# Minibinder variants against a phage connector protein

The target is the phage gp6-like head-tail connector protein from Lactobacillaceae.

Target sequence: MAETQTDLQRLKNSLRVPDSITEDDAQLQNYLDAAKEYLSNTIDDQDRLSTERAKLVMFSIAELLYQNRGNQKVMKDFPYTLRVLINSLKY

Starting binder, the first reference: NMSPSALAKKLKEYKSMKSELMSYPDEIIEEAIKDDPDATDEQISGARSLVMSMIKKMLRNVLNT

All structures and binding effects here are predictions, and experiments might show something different.

## Along the binder's two helices

What do the binder mutations I28Y and M54F do together?

Result: The pair is predicted to weaken binding. Each helix gains an aromatic ring, but neither this design nor the reference has a reliably modelled position on the target, so contacts cannot explain the loss.

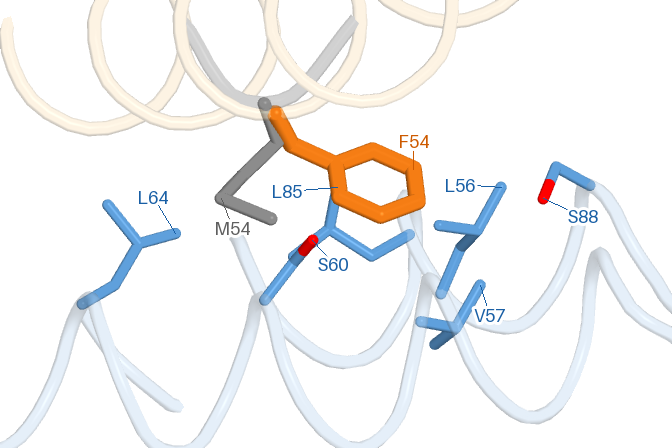
M54F near target L56, S60 and L85, with the old binder overlaid on the new pose, the old side chain gray, the new one orange and target residues blue. Each close-up shows one of several predicted models, with close polar atoms joined by dashes; the text follows the consensus of the predictions, so the two can differ.

How does A47E, in the binder's helix 2, affect binding?

Result: It is predicted to impair binding. A methyl group gives way to a longer, charged side chain, whose partners are unknown because the binder's placement remains uncertain.

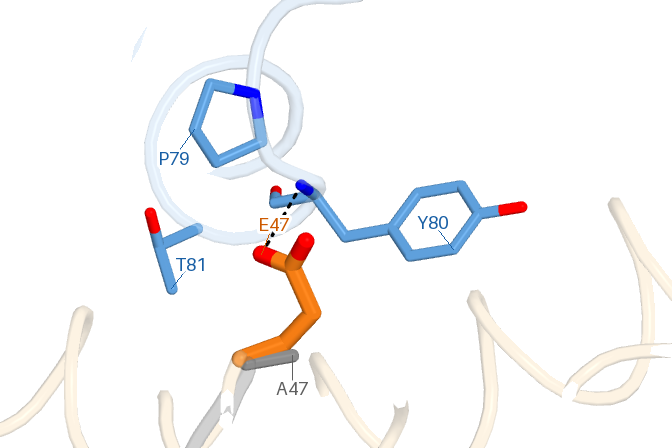
A47E near target P79, Y80 and T81, with the old binder overlaid.

What follows from M17H in helix 1 with G46T in helix 2?

Result: This design is predicted to bind worse. Histidine is more polar than methionine and threonine bulkier than glycine, but there are no dependable contacts to compare, and either mutation could be responsible.

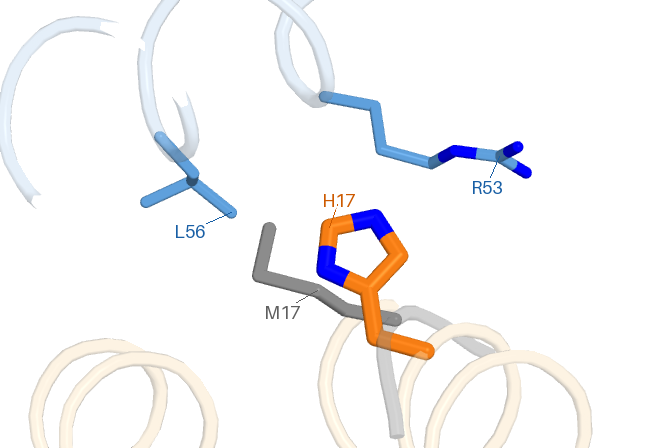
M17H near target R53 and L56, with the old binder overlaid.

What does A32Q do in helix 1?

Result: It is predicted to diminish binding, so the start remains the reference. Glutamine may need more room than the site offers, though the complex is too uncertain to show this.

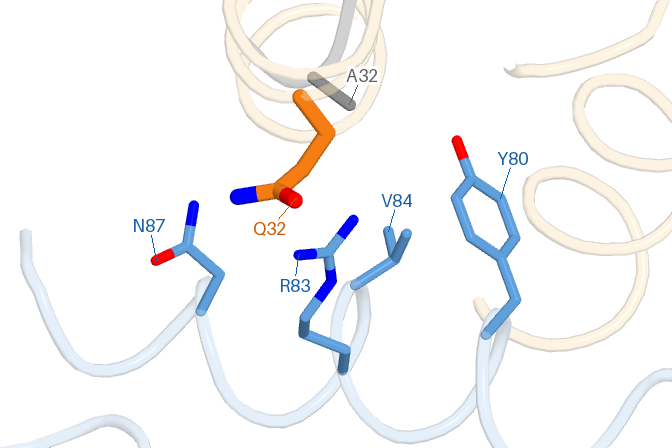
A32Q near target Y80, R83 and V84, with the old binder overlaid.

How does the binder fare with M2E in a loop and V51L in helix 2?

Result: It is predicted to bind better and becomes the reference. It now has a well-defined placement, with binder L51 against target L56 and L85, while binder E2 makes no lasting contact. Leucine plausibly suits those nonpolar neighbours, but neither mutation is tested alone.

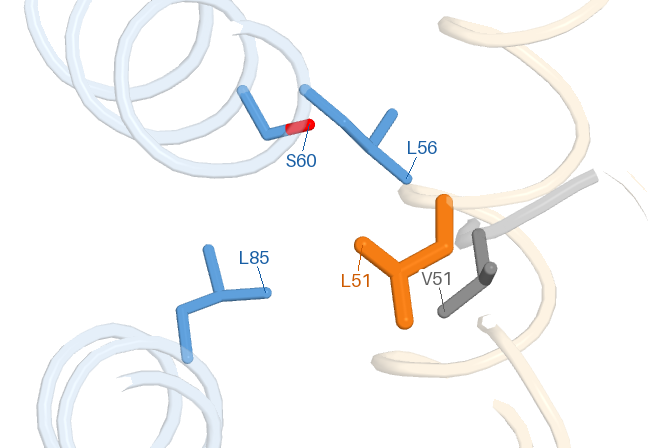
V51L with target L56, S60 and L85.

## In and around the nonpolar patch at target L56

What happens when E27Q in helix 1 accompanies M58I in helix 2?

Result: The pair is predicted to weaken binding greatly. In the reference, binder E27 forms a salt bridge with target R53, and binder M58 lies against target K55, L56 and F59. The new design cannot be placed reliably. Losing the charge, swapping a flexible chain for a branched one, or both may be the cause.

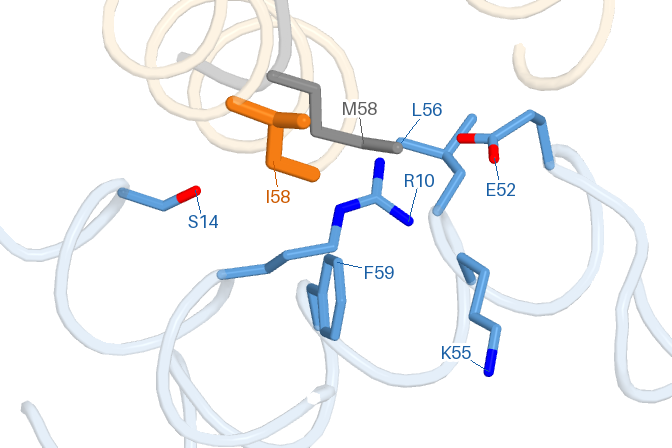
M58I overlaid on the earlier pose, near target K55, L56 and F59.

What is the effect of E13K, a charge reversal in helix 1?

Result: It is predicted to boost binding greatly, and this design becomes the reference. Neither side chain touches the target consistently, so direct contacts do not explain the gain. Elsewhere, binder E20 now rests against target E52 and hydrogen-bonds to its backbone. A more favorable charge balance near that acidic residue is one possible reason.

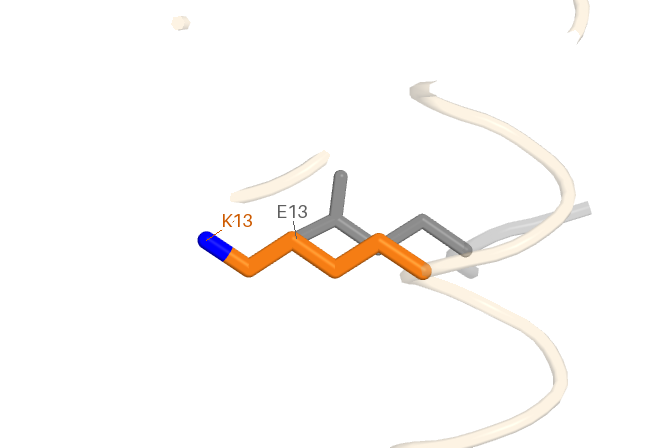
E13K, with no target residue close enough to be drawn.

How does Y24N in helix 1 compare with the reference?

Result: The design is predicted to bind far more weakly. Binder Y24 lies against target R53, L56 and L89 and hydrogen-bonds to the backbone of target S88. With asparagine the placement becomes uncertain, suggesting that a short amide cannot replace the ring's reach and surface.

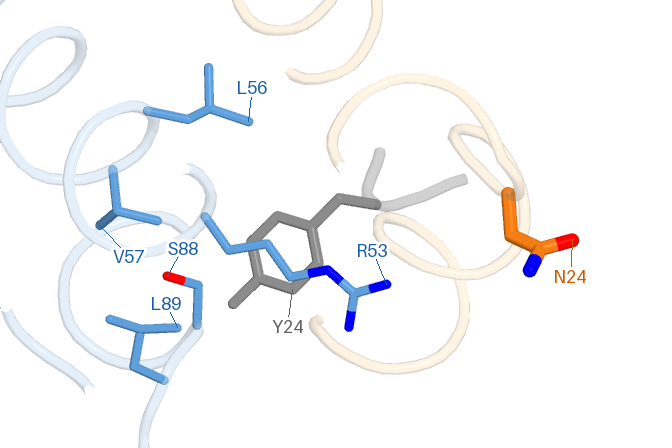
Y24N overlaid on the earlier pose, near target R53, L56, S88 and L89.

What comes of combining I28V and M54K, one in each helix?

Result: Predicted binding is about unchanged, and the reference stays. Binder position 28 shifts from target S88 to V84 and L85. Binder M54 touches target S14, L56, F59 and E63, whereas lysine keeps L56 and forms a salt bridge with E63. Among other shifts, the bridge from binder D36 to target R83 disappears, so gains and losses may cancel.

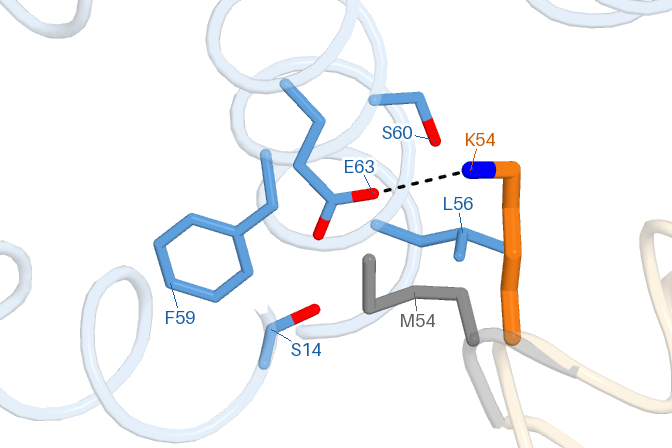
M54K with target S14, L56, F59 and E63.

What does I28F do on its own?

Result: It is predicted to impair binding. The ring keeps isoleucine's contact with target S88 and adds R53, L56 and V57, but binder E20 loses its hold on target E52. The extra bulk may shift helix 1, costing more than the added packing returns.

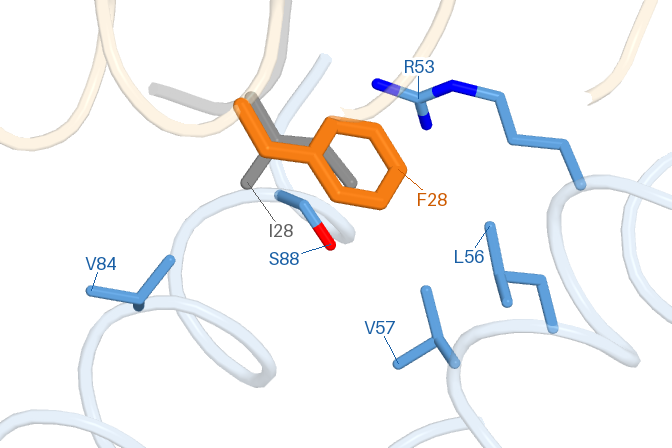
I28F with target R53, L56, V57 and S88.

## Facing the target's C-terminal stretch

How does A32G in helix 1 change binding?

Result: It is predicted to diminish binding. Binder A32 sits against target V84, while glycine only grazes V84, N87 and S88. Despite some new contacts nearby, binder E20 parts from target E52, and binder A39 from target Y80. Alanine probably supplies both a snug fit and helix stability.

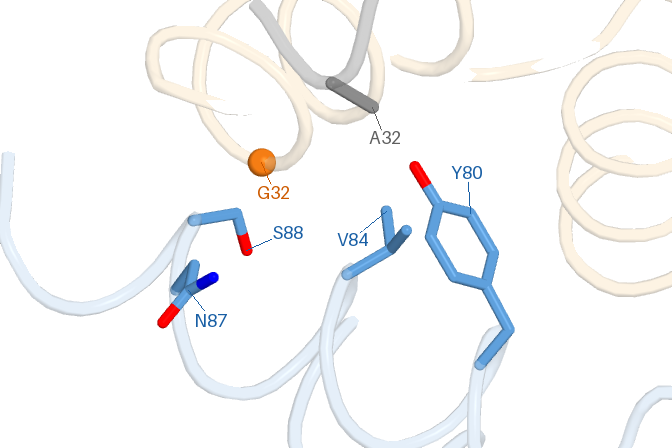
A32G with target V84, N87 and S88.

What about E31Q, one position earlier?

Result: It is predicted to improve binding, and the design becomes the reference. Binder E31 only brushes target Y91, whereas glutamine settles against it. A neutral amide may lie beside an aromatic ring more comfortably than a carboxylate does.

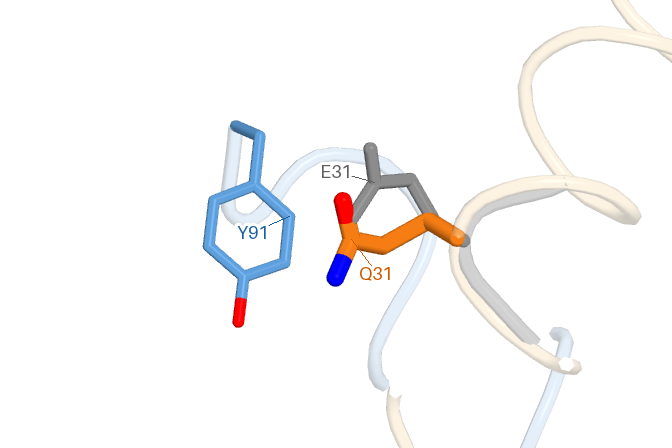
E31Q with target Y91.

What does Q31I do at the same position?

Result: It is predicted to weaken binding sharply. Isoleucine loses the contact with target Y91, binder S23 loses its hydrogen bond to target R53, and binder Y24 leaves target L89. Removing the charge therefore seems insufficient, and glutamine's length or polarity probably matters too.

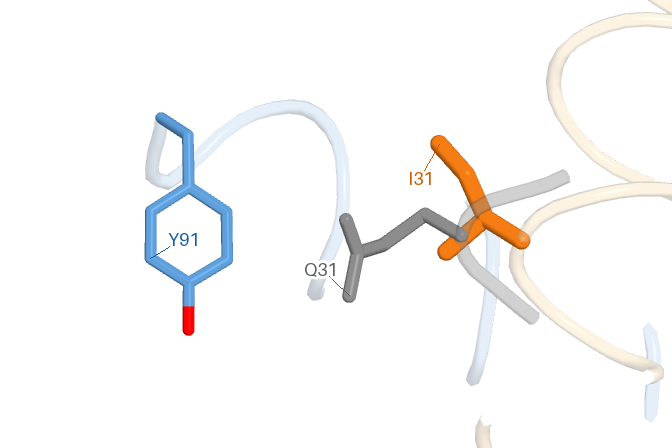
Q31I with target Y91.

How do A32T in helix 1 and E42T in helix 2 act together?

Result: The design is predicted to bind much worse. In the reference, binder A32 meets target V84, and binder E42 lies against target K76, forming a salt bridge. No dependable complex emerges with the threonines. Crowding at position 32 and the lost charge at 42 are both plausible causes.

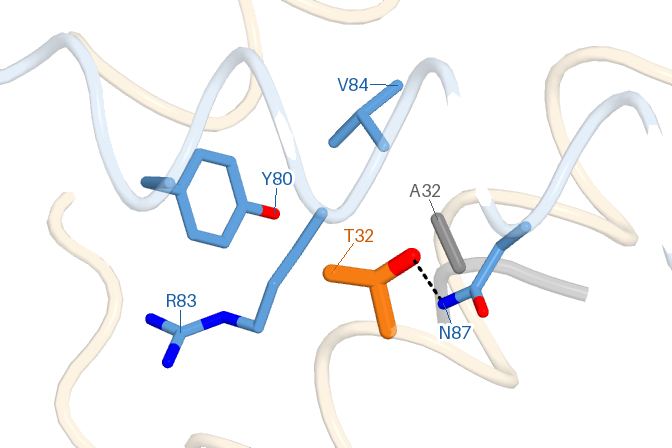
A32T with target Y80, R83, V84 and N87.

## Around target E52 and R53

What is the effect of E20Q in helix 1 with L50E in helix 2?

Result: The pair is predicted to impair binding severely. Binder Q20 keeps the hydrogen bond from its own backbone to target R53 but loses glutamate's contacts with target E52. Binder position 50 leaves target S60 to touch and hydrogen-bond with T81. Binder S23 and Y24 also lose hydrogen bonds, suggesting a wider shift that cannot be assigned to either mutation.

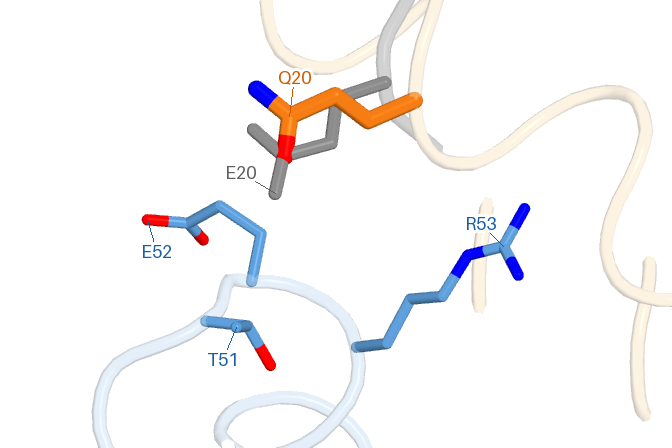
E20Q with target T51, E52 and R53.

How does the binder respond to M17N in helix 1?

Result: It is predicted to bind far more weakly. Binder M17 rests against target E52, and with asparagine the binder's placement is unresolved. The shorter polar side chain may fail to reach, and it also tends to be less favorable in a helix.

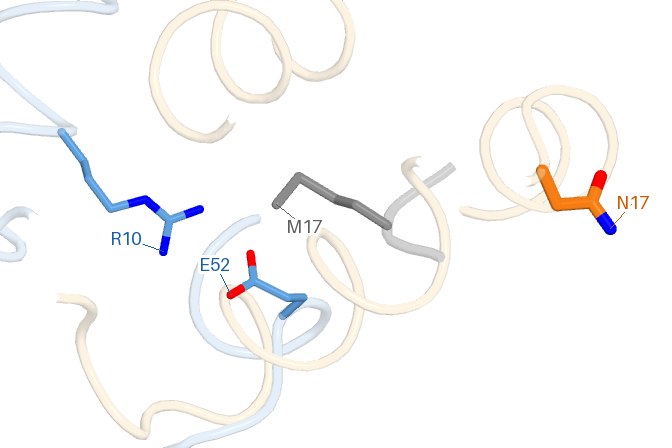
M17N overlaid on the earlier pose, near target R10 and E52.

What does L21V do, one helical turn along?

Result: It is predicted to diminish binding greatly. Binder L21 nestles among target E52, R53 and L56, while valine makes no persistent contact. Binder E20 and S23 lose their hydrogen bonds to the target, although some packing appears elsewhere. Valine seems too short to anchor this stretch.

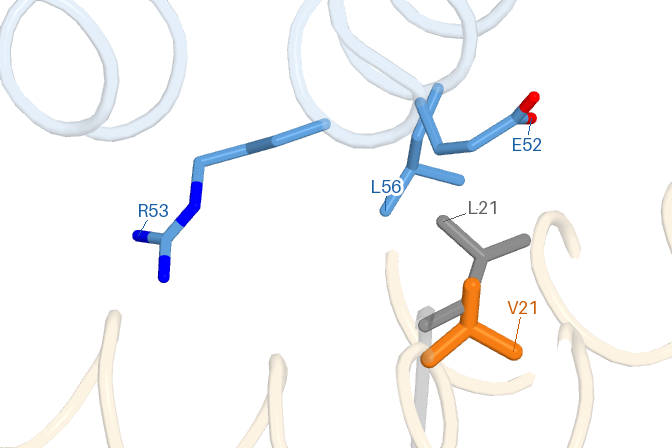
L21V with target E52, R53 and L56.

What happens with E20Y in helix 1?

Result: The design is predicted to bind far worse. Binder E20 touches target E52 and hydrogen-bonds to its backbone, while the tyrosine design has no trustworthy placement. A bulky neutral ring probably cannot reproduce the carboxylate's bonding geometry.

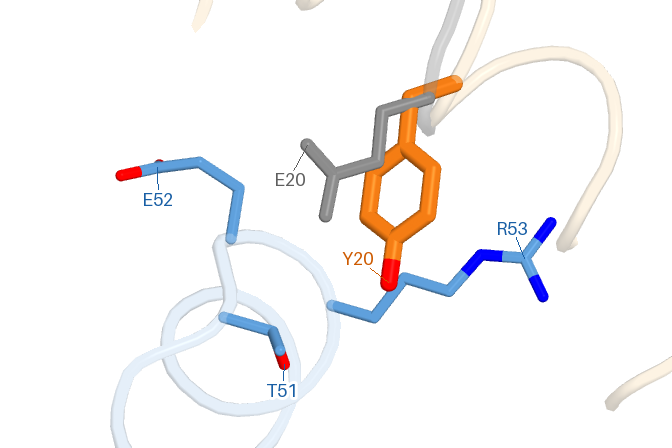
E20Y overlaid on the earlier pose, near target T51, E52 and R53.

## The whole interface

The best design carries M2E, E13K, E31Q and V51L, and is predicted to bind far more tightly than the start.

Its sequence: NESPSALAKKLKKYKSMKSELMSYPDEIIEQAIKDDPDATDEQISGARSLLMSMIKKMLRNVLNT

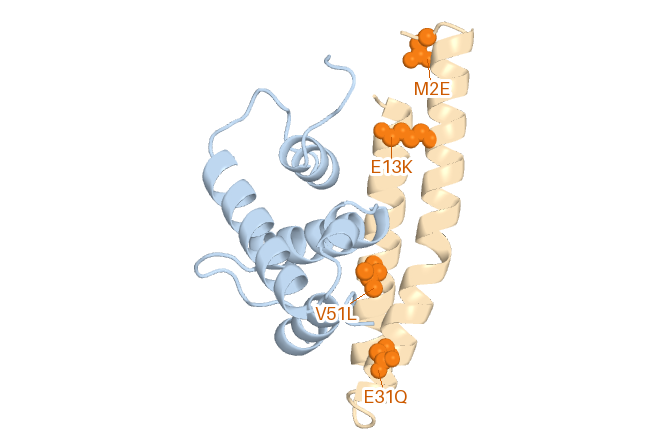
The final complex, with the target pale blue, the binder pale orange and side chains that differ from the start as orange spheres.

On binder helix 1, the predictions favor long nonpolar side chains at M17 and L21 and a glutamate at position 20, all facing target E52, with an aromatic Y24 spanning target R53, S88 and L89. Further along, they favor a neutral amide at binder position 31 against target Y91 and alanine at 32 against target V84. Lysine is preferred to glutamate at binder position 13, despite having no steady partner.

On helix 2, the favored design sets nonpolar binder L51, M54, I55 and M58 around target L56. Salt bridges join binder E27, D36, E42 and K57 to target R53, R83, K76 and E63, respectively. The individual worth of these contacts is untested, and binder position 54 tolerates lysine, at least alongside I28V.

The predictions disfavor shortening binder residues 17, 21 or 24, placing tyrosine at 20, phenylalanine at 28 or isoleucine at 31, and making residue 32 larger or smaller. Glutamate at 47 is also disfavored in the starting binder. Overall, they reward side chains that fit their own site while leaving neighbouring hydrogen bonds intact.